# Refining a minibinder against an archaeal PH domain-containing protein

Target sequence: MSLEDELTEEIKKWATKLDDALSTAKARKDRGDKMLLNIRAYRKDSGHFLECGDLIRSFECLIWAWALLEVGKELGYLEA

Starting binder: MKKAVKEFKEYAKKHPGSNPFILLNDDDSVKISPGKAIEAKPQEMSDEEYELLFKAIKKGIKKSSKKIQKALLLNN

The two are predicted to dock like this:
Amino acid sequence: MSLEDELTEEIKKWATKLDDALSTAKARKDRGDKMLLNIRAYRKDSGHFLECGDLIRSFECLIWAWALLEVGKELGYLEA
Amino acid sequence: MKKAVKEFKEYAKKHPGSNPFILLNDDDSVKISPGKAIEAKPQEMSDEEYELLFKAIKKGIKKSSKKIQKALLLNN
């Protein structure tokens, strides 16, 4: 399997997991609201880069979005 | 991890508005990917919060294949 195929499959897998988590996510306080908006912005940017064929940037956006979600949950600003 | 946070904050200070990404090597050194976000904005985070974020990023990257990990670090 080529690098491009592997990366595309990883992007799809991460995007699905992130979308599932975001579908039930709840923000707490103003900071949680701002974090969730930014997580959704990174998710949208990932889709843009995927459409442009920039697989590395697409995956980087998903890594950041997921990491922000985990931090928000750890700190109590997000429920998902 | 504290060193990685310091390097990231220094880069962000020298390049205001860049909104960079960070990737971590196995030896704890940091690779800063120049700003590529379109709608996303920099989060205001404490040093402790950045450490949590960078740990989560490293953990996430480690779940991908070595081929992908190498591609992420070389393509910037």

The target is an archaeal PH domain-containing protein, or possibly one domain of it. Its largely helical site has a hydrophobic stretch from Phe59 through Trp64 to Leu75, bordered by polar residues including Glu6, Arg31, Asn38 and Asp45. The 76-residue binder meets it with three helices, a strand and loops.

All structures and binding effects described here come from computer prediction, not from experiment. Each mutant is built on the current lead, initially the starting binder, and compared with it. Replaced residues belong to the binder, and the partners they touch belong to the target.

## Mutant 1: F21Y and I68L

Phe21, on the first strand, touches target Tyr42, Glu60, Cys61 and Trp64. Ile68, in the third helix, touches Glu6, Leu7, Glu10 and Phe59.

Predicted binding is essentially unchanged, so neither replacement is kept. Tyrosine retains all four partners and leucine loses only Glu6, suggesting that similar shapes serve about equally well.

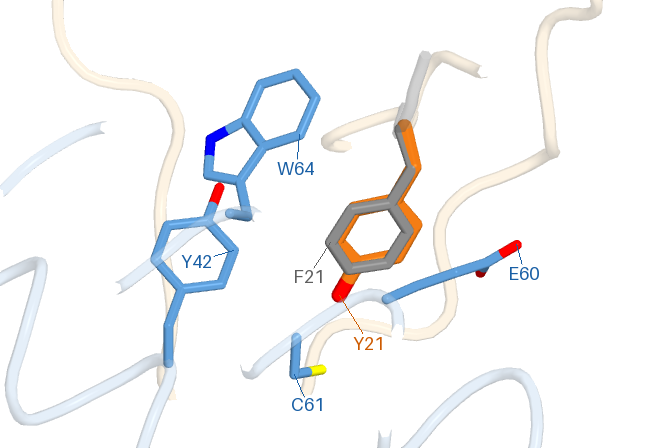
F21Y beside target Tyr42, Glu60, Cys61 and Trp64, with the old side chain gray, the new one orange and target residues blue. These views use one predicted model apiece and draw its polar contacts as dashes; the text goes by what most predictions agree on, which may be fewer bonds.

## Mutant 2: F21L

Leucine replaces the same aromatic ring beside target Tyr42 and Trp64. This leaves predicted binding about the same, and the lead stands. Leu21 keeps the old partners and adds Arg57, so a ring appears optional here.

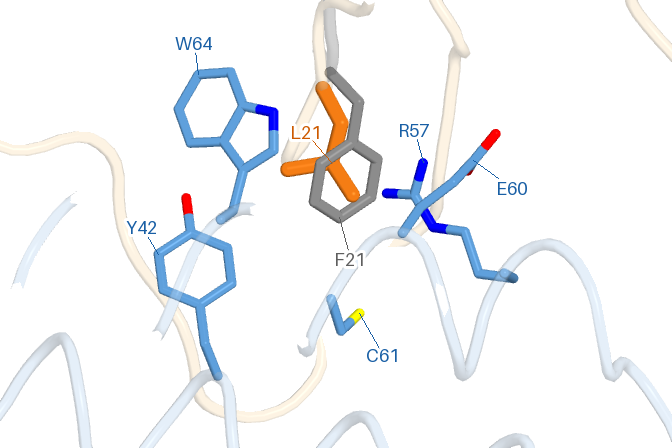
F21L among target Tyr42, Arg57, Glu60, Cys61 and Trp64.

## Mutant 3: A40L and E44I

In the binder's central loop, Ala40 rests against target Ala41 and Tyr42 while its backbone hydrogen-bonds to Asp45. The backbone of Glu44 bonds to Arg31.

Predicted binding is reduced, and the pair is dropped. Ile44 keeps its bond, but Leu40 trades its partners for Leu37, and neighboring backbone bonds to Asp45 and Asn38 disappear. Extra bulk may unseat the loop, though neither replacement is tested alone.

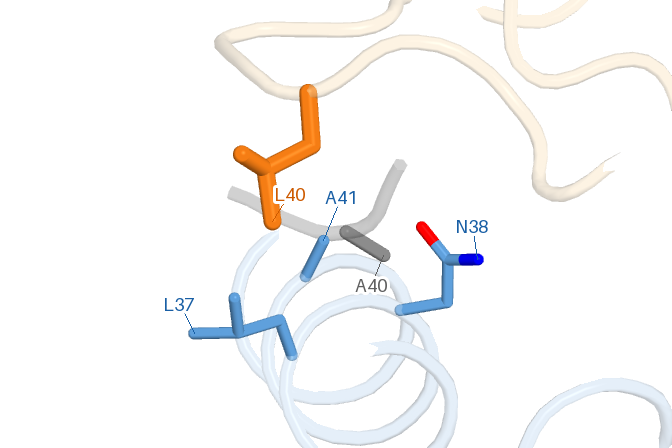
A40L near target Leu37, Asn38 and Ala41, with the old binder overlaid on the new pose.

## Mutant 4: L53F and N75D

Leu53, in the second helix, sits against target Trp64, Ala67, Leu68 and Val71. Asn75, near the chain's end, touches Ile56.

With predicted binding unchanged, the lead stays. Phe53 covers the same patch, while Asp75 has no lasting contact. The patch seems to accommodate a larger hydrophobic group.

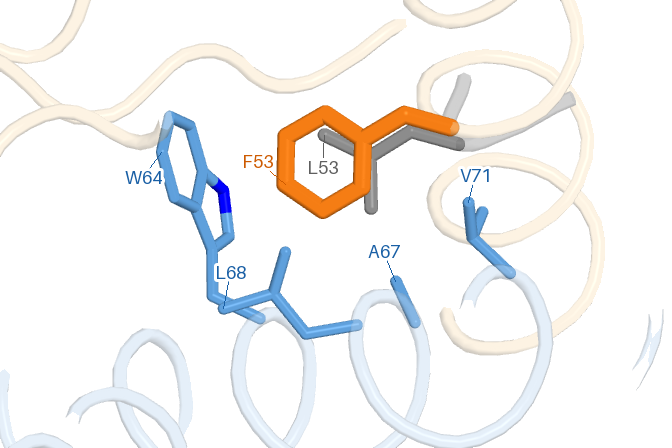
L53F against target Trp64, Ala67, Leu68 and Val71.

## Mutant 5: S65Y

Ser65, in the loop before the third helix, hydrogen-bonds to target Glu6. Tyrosine reduces predicted binding and is discarded. It finds no steady partner, the binder shifts, and binder Ile38 loses its packing against Asp45, His48 and Phe49. The ring probably cannot fit where serine's short hydroxyl does.

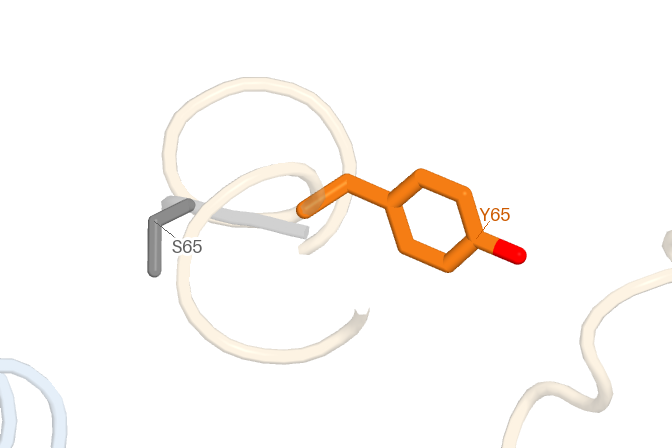
S65Y, with the old binder overlaid on the new pose and no target residue near enough to draw.

## Mutant 6: L52K

Leu52, in the second helix, leans on target Leu75. Predicted binding holds level with lysine, which is not adopted. Lys52 still touches Leu75 and adds a salt bridge to Glu74. The cost of taking water away from both charges may cancel their attraction.

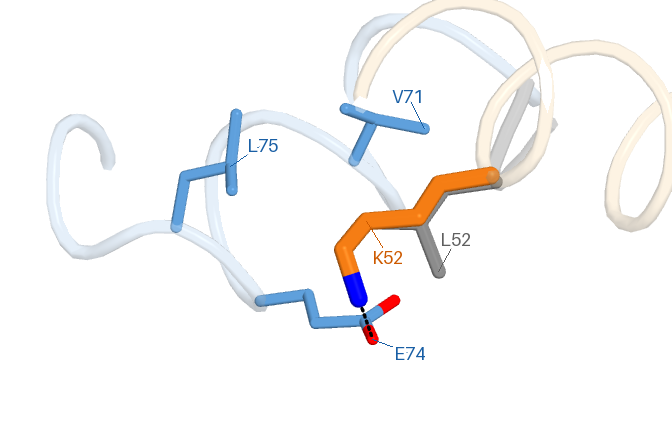
L52K beside target Val71, Glu74 and Leu75.

## Mutant 7: Q43M

Gln43, in the central loop, hydrogen-bonds to target Asn38. Predicted binding is improved, and this mutant becomes the current lead.

Met43 gives up the bond but lies against Lys34, Met35 and Asn38. Its flexible, nonpolar chain probably suits the target's methionine and the hydrocarbon stem of the lysine. The gain comes even though binder Glu39 loses a salt bridge to Lys44.

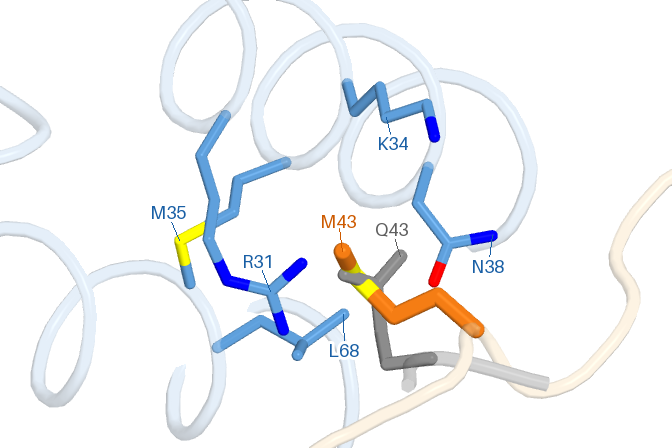
Q43M among target Arg31, Lys34, Met35, Asn38 and Leu68.

## Mutant 8: F21V and G60M

Phe21 now touches target Glu60, Ile63 and Trp64, while Gly60, in the second helix, grazes Trp14.

The pair reduces predicted binding and is set aside. Val21 loses Ile63, whereas Met60 reaches Trp14, Phe59, Ile63 and Trp66. Valine may be too short, or methionine may crowd the interface despite its added contacts.

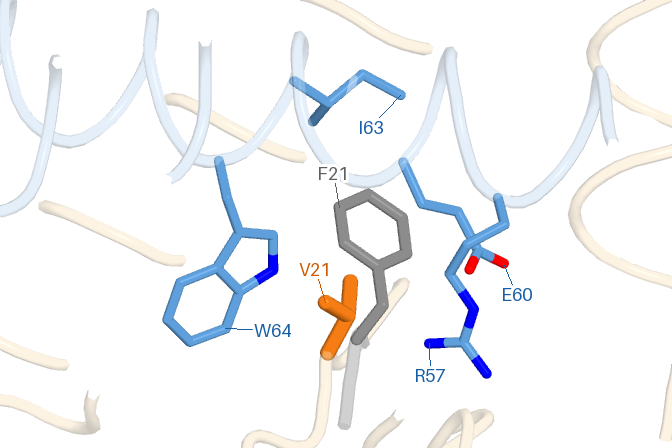
F21V near target Arg57, Glu60, Ile63 and Trp64.

## Mutant 9: M43K and E49D

Met43 contacts target Lys34, Met35 and Asn38. Glu49, in the second helix, forms a salt bridge with Arg31 and touches Leu75.

Predicted binding is greatly reduced, so the lead stands. Lys43 only skims Lys34 and Asn38, and Asp49 keeps the bridge but loses Leu75. Lost packing and a positive charge near target Lys34 are plausible causes.

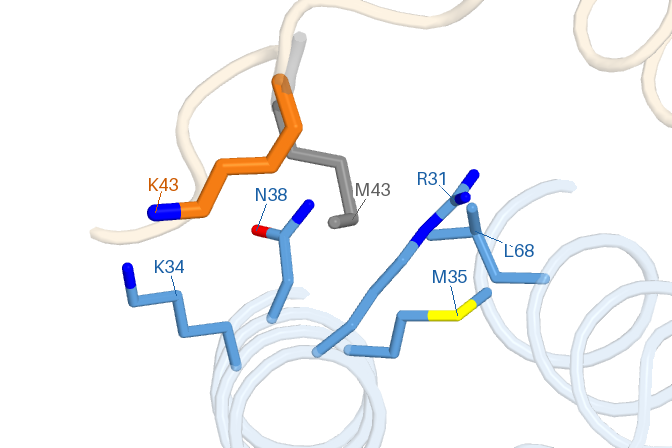
M43K among target Arg31, Lys34, Met35, Asn38 and Leu68.

## Mutant 10: E49D and L72I

Glu49, the partner of target Arg31 and Leu75, is shortened again. Leu72, in the third helix, contacts Ile56 and Phe59.

The result is reduced predicted binding, and neither replacement is retained. Ile72 keeps both partners, while Asp49 this time holds Leu75 but loses the salt bridge. Aspartate may be too short to make both contacts at once.

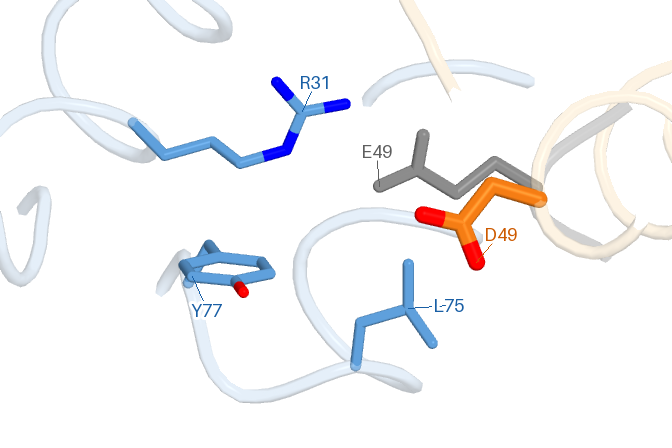
E49D beside target Arg31, Leu75 and Tyr77.

## Mutant 11: A56H

Ala56, in the second helix, faces target Ala67. Predicted binding is unchanged, and alanine stays. His56 additionally touches Glu70 and hydrogen-bonds to Glu74. As with Lys52, a polar contact to Glu74 seems to offer little over water.

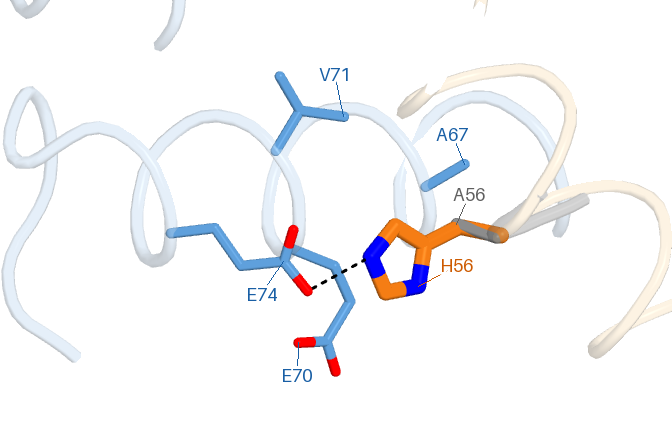
A56H near target Ala67, Glu70, Val71 and Glu74.

## Mutant 12: M45L

Met45, in the central loop, touches target Leu68. Leucine makes no clear difference to predicted binding, and the lead remains. It only brushes Arg31 and Leu68, suggesting that methionine's contact contributes little.

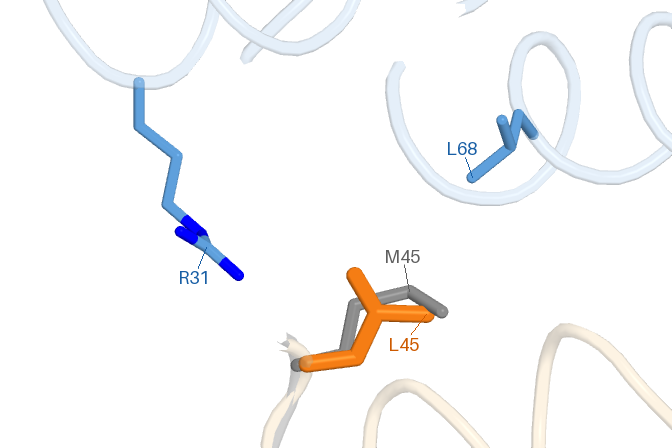
M45L beside target Arg31 and Leu68.

## Mutant 13: F21K and I38V

Phe21 meets target Glu60, Ile63 and Trp64, and Ile38, in the central loop, covers Asp45, His48 and Phe49.

Predicted binding is sharply reduced, and both are discarded. Lys21 lies along Tyr42, Glu60, Cys61 and Trp64, while Val38 loses steady contact. Partly burying a charge and loosening the loop could each contribute.

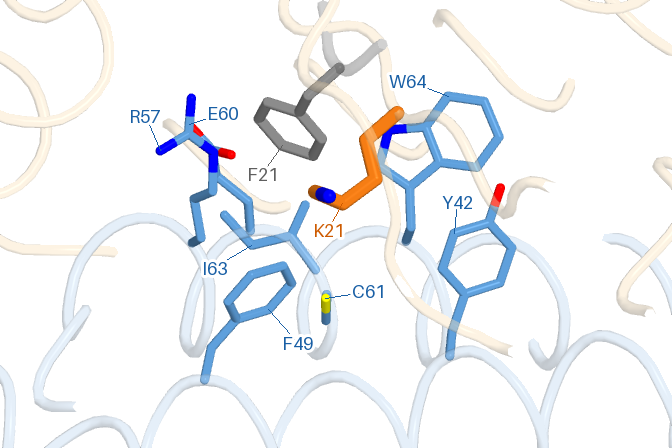
F21K among target residues including Tyr42, Glu60, Cys61, Ile63 and Trp64.

## Mutant 14: N19T and K67R

Loop residue Asn19 touches and hydrogen-bonds to target Tyr42. Lys67, in the third helix, bonds to the Met1 backbone, touches Leu3 and forms a salt bridge with Glu6.

Together the replacements improve predicted binding, and both enter the current lead. Thr19 keeps only the packing, and Arg67 repeats lysine's contacts. Elsewhere, binder Ile38 gains a backbone bond to Asp45, and Met43 reaches Arg31. Better loop seating may help, but the local contacts do not explain the gain or single out either replacement.

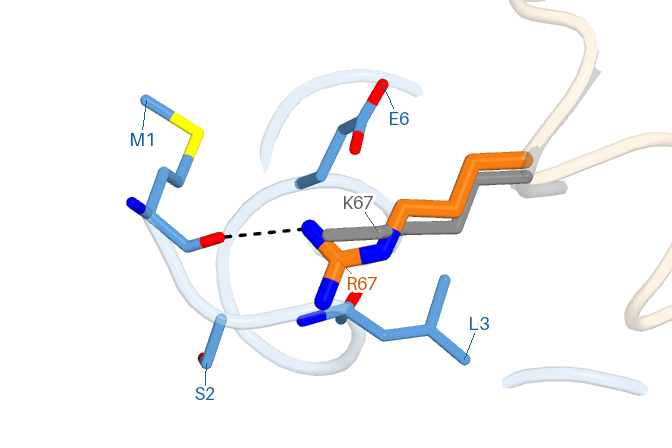
K67R beside target Met1, Ser2, Leu3 and Glu6.

## Mutant 15: A37G and M45L

Both central-loop residues make only glancing contact in the current lead, Ala37 with target Asp45 and Met45 with Arg31 and Leu68.

Predicted binding is improved, and both are carried forward. Their contacts remain just as faint and do not explain the result. Because M45L alone is neutral in an earlier lead, glycine is the likelier contributor, perhaps by letting the loop bend more comfortably.

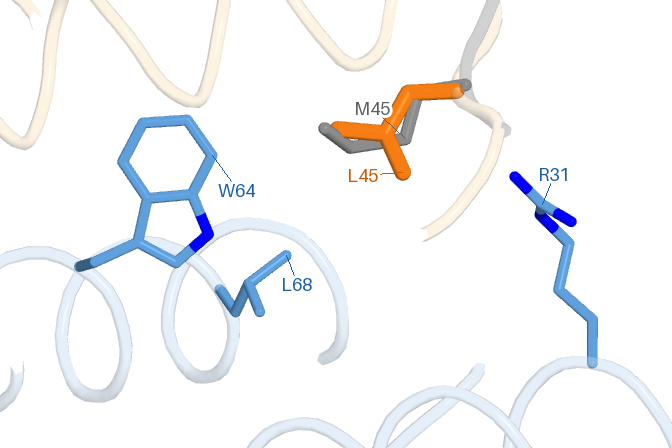
M45L near target Arg31, Trp64 and Leu68.

## Mutant 16: G37L and K41Y

Gly37 grazes target Asp45, and Lys41, in the same loop, bonds through its backbone to Asn38.

A large reduction in predicted binding rules out the pair. Tyr41 keeps the bond and adds packing against Asn38. Leu37 meets Tyr42, which binder Thr19 no longer touches, so leucine may disturb the arrangement around that ring.

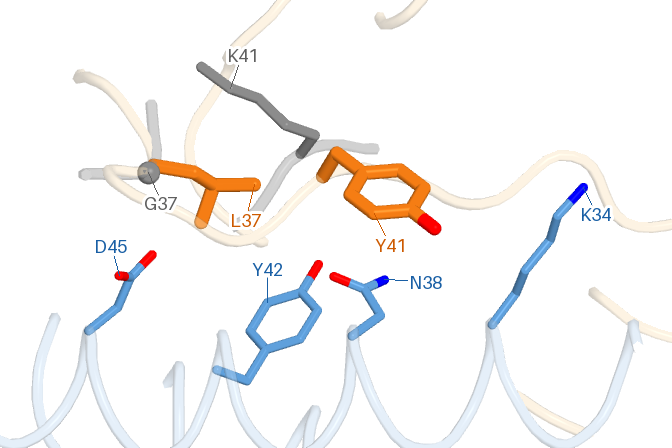
K41Y and G37L with target Lys34, Asn38, Tyr42 and Asp45.

## Mutant 17: G37L and E44D

Gly37, near target Asp45, is now replaced along with Glu44, whose backbone bonds to Arg31.

Again predicted binding is greatly reduced, leaving the lead in place. Asp44 retains its bond, while Leu37 gains Tyr42 and binder Thr19 loses it. The repeated pattern implicates bulk at position 37, although G37L is never tested alone.

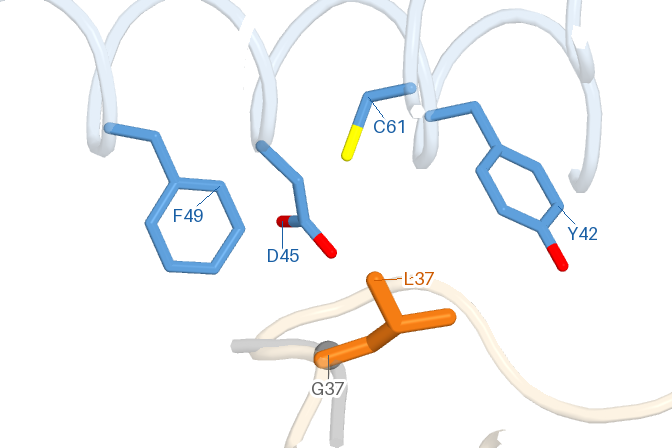
G37L near target Tyr42, Asp45, Phe49 and Cys61.

## Mutant 18: P34W and E49Y

Loop residue Pro34 bonds through its backbone to target Arg57. Glu49 pairs with Arg31 and touches Val71 and Leu75.

This mutant strongly reduces predicted binding and is dropped. Trp34 scarcely reaches Arg57, and Tyr49 contacts Met35, Val71, Leu75 and Tyr77 without the salt bridge. Binder Phe21 also loses Ile63 and Trp64. The added packing apparently cannot offset these losses.

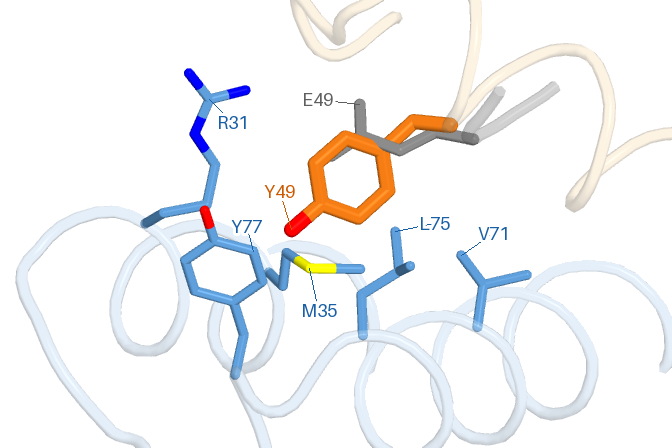
E49Y among target Arg31, Met35, Val71, Leu75 and Tyr77.

## The final design

The best design is mutant 15, carrying N19T, A37G, Q43M, M45L and K67R. Its predicted binding is greatly improved over the start, and its interface is modelled with confidence.

Final sequence: MKKAVKEFKEYAKKHPGSTPFILLNDDDSVKISPGKGIEAKPMELSDEEYELLFKAIKKGIKKSSKRIQKALLLNN

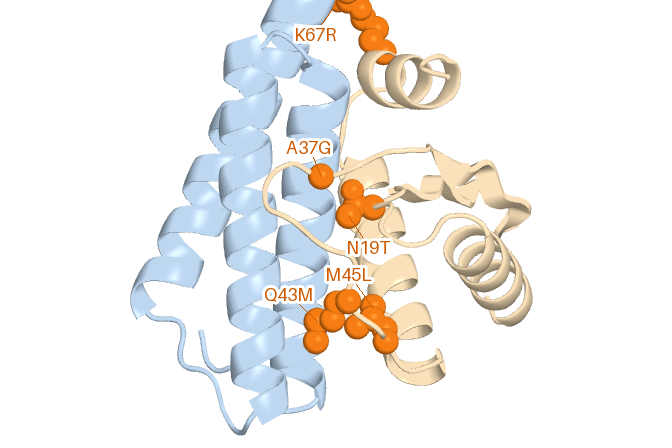
The final complex, with the target pale blue, the binder pale orange and side chains that differ from the start as orange spheres.

## What this target wants

The predictions favor hydrophobic cover around target Trp64, supplied by binder Phe8, Phe21, Leu53 and Ile57, and around target Phe59, supplied by Ile68 and Leu72. Position 21 also accepts tyrosine or leucine.

They also favor a central loop whose backbone bonds to target Arg31, Asn38 and Asp45, with small residues at binder positions 37 and 40, isoleucine at 38 and methionine at 43. Q43M is the only replacement shown to improve predicted binding by itself. At the edges, the favored design pairs binder Glu49 with target Arg31, and binder Ser65 and Arg67 with target Glu6. Arg67 is supported only together with Thr19.

The predictions discourage tyrosine at binder position 65. With the uncertainty of paired replacements, they also discourage bulk at 34, 37 or 40, lysine at 21 or 43, valine at 21 or 38, and replacing Glu49. Extra polar contacts to target Glu74 bring no predicted gain.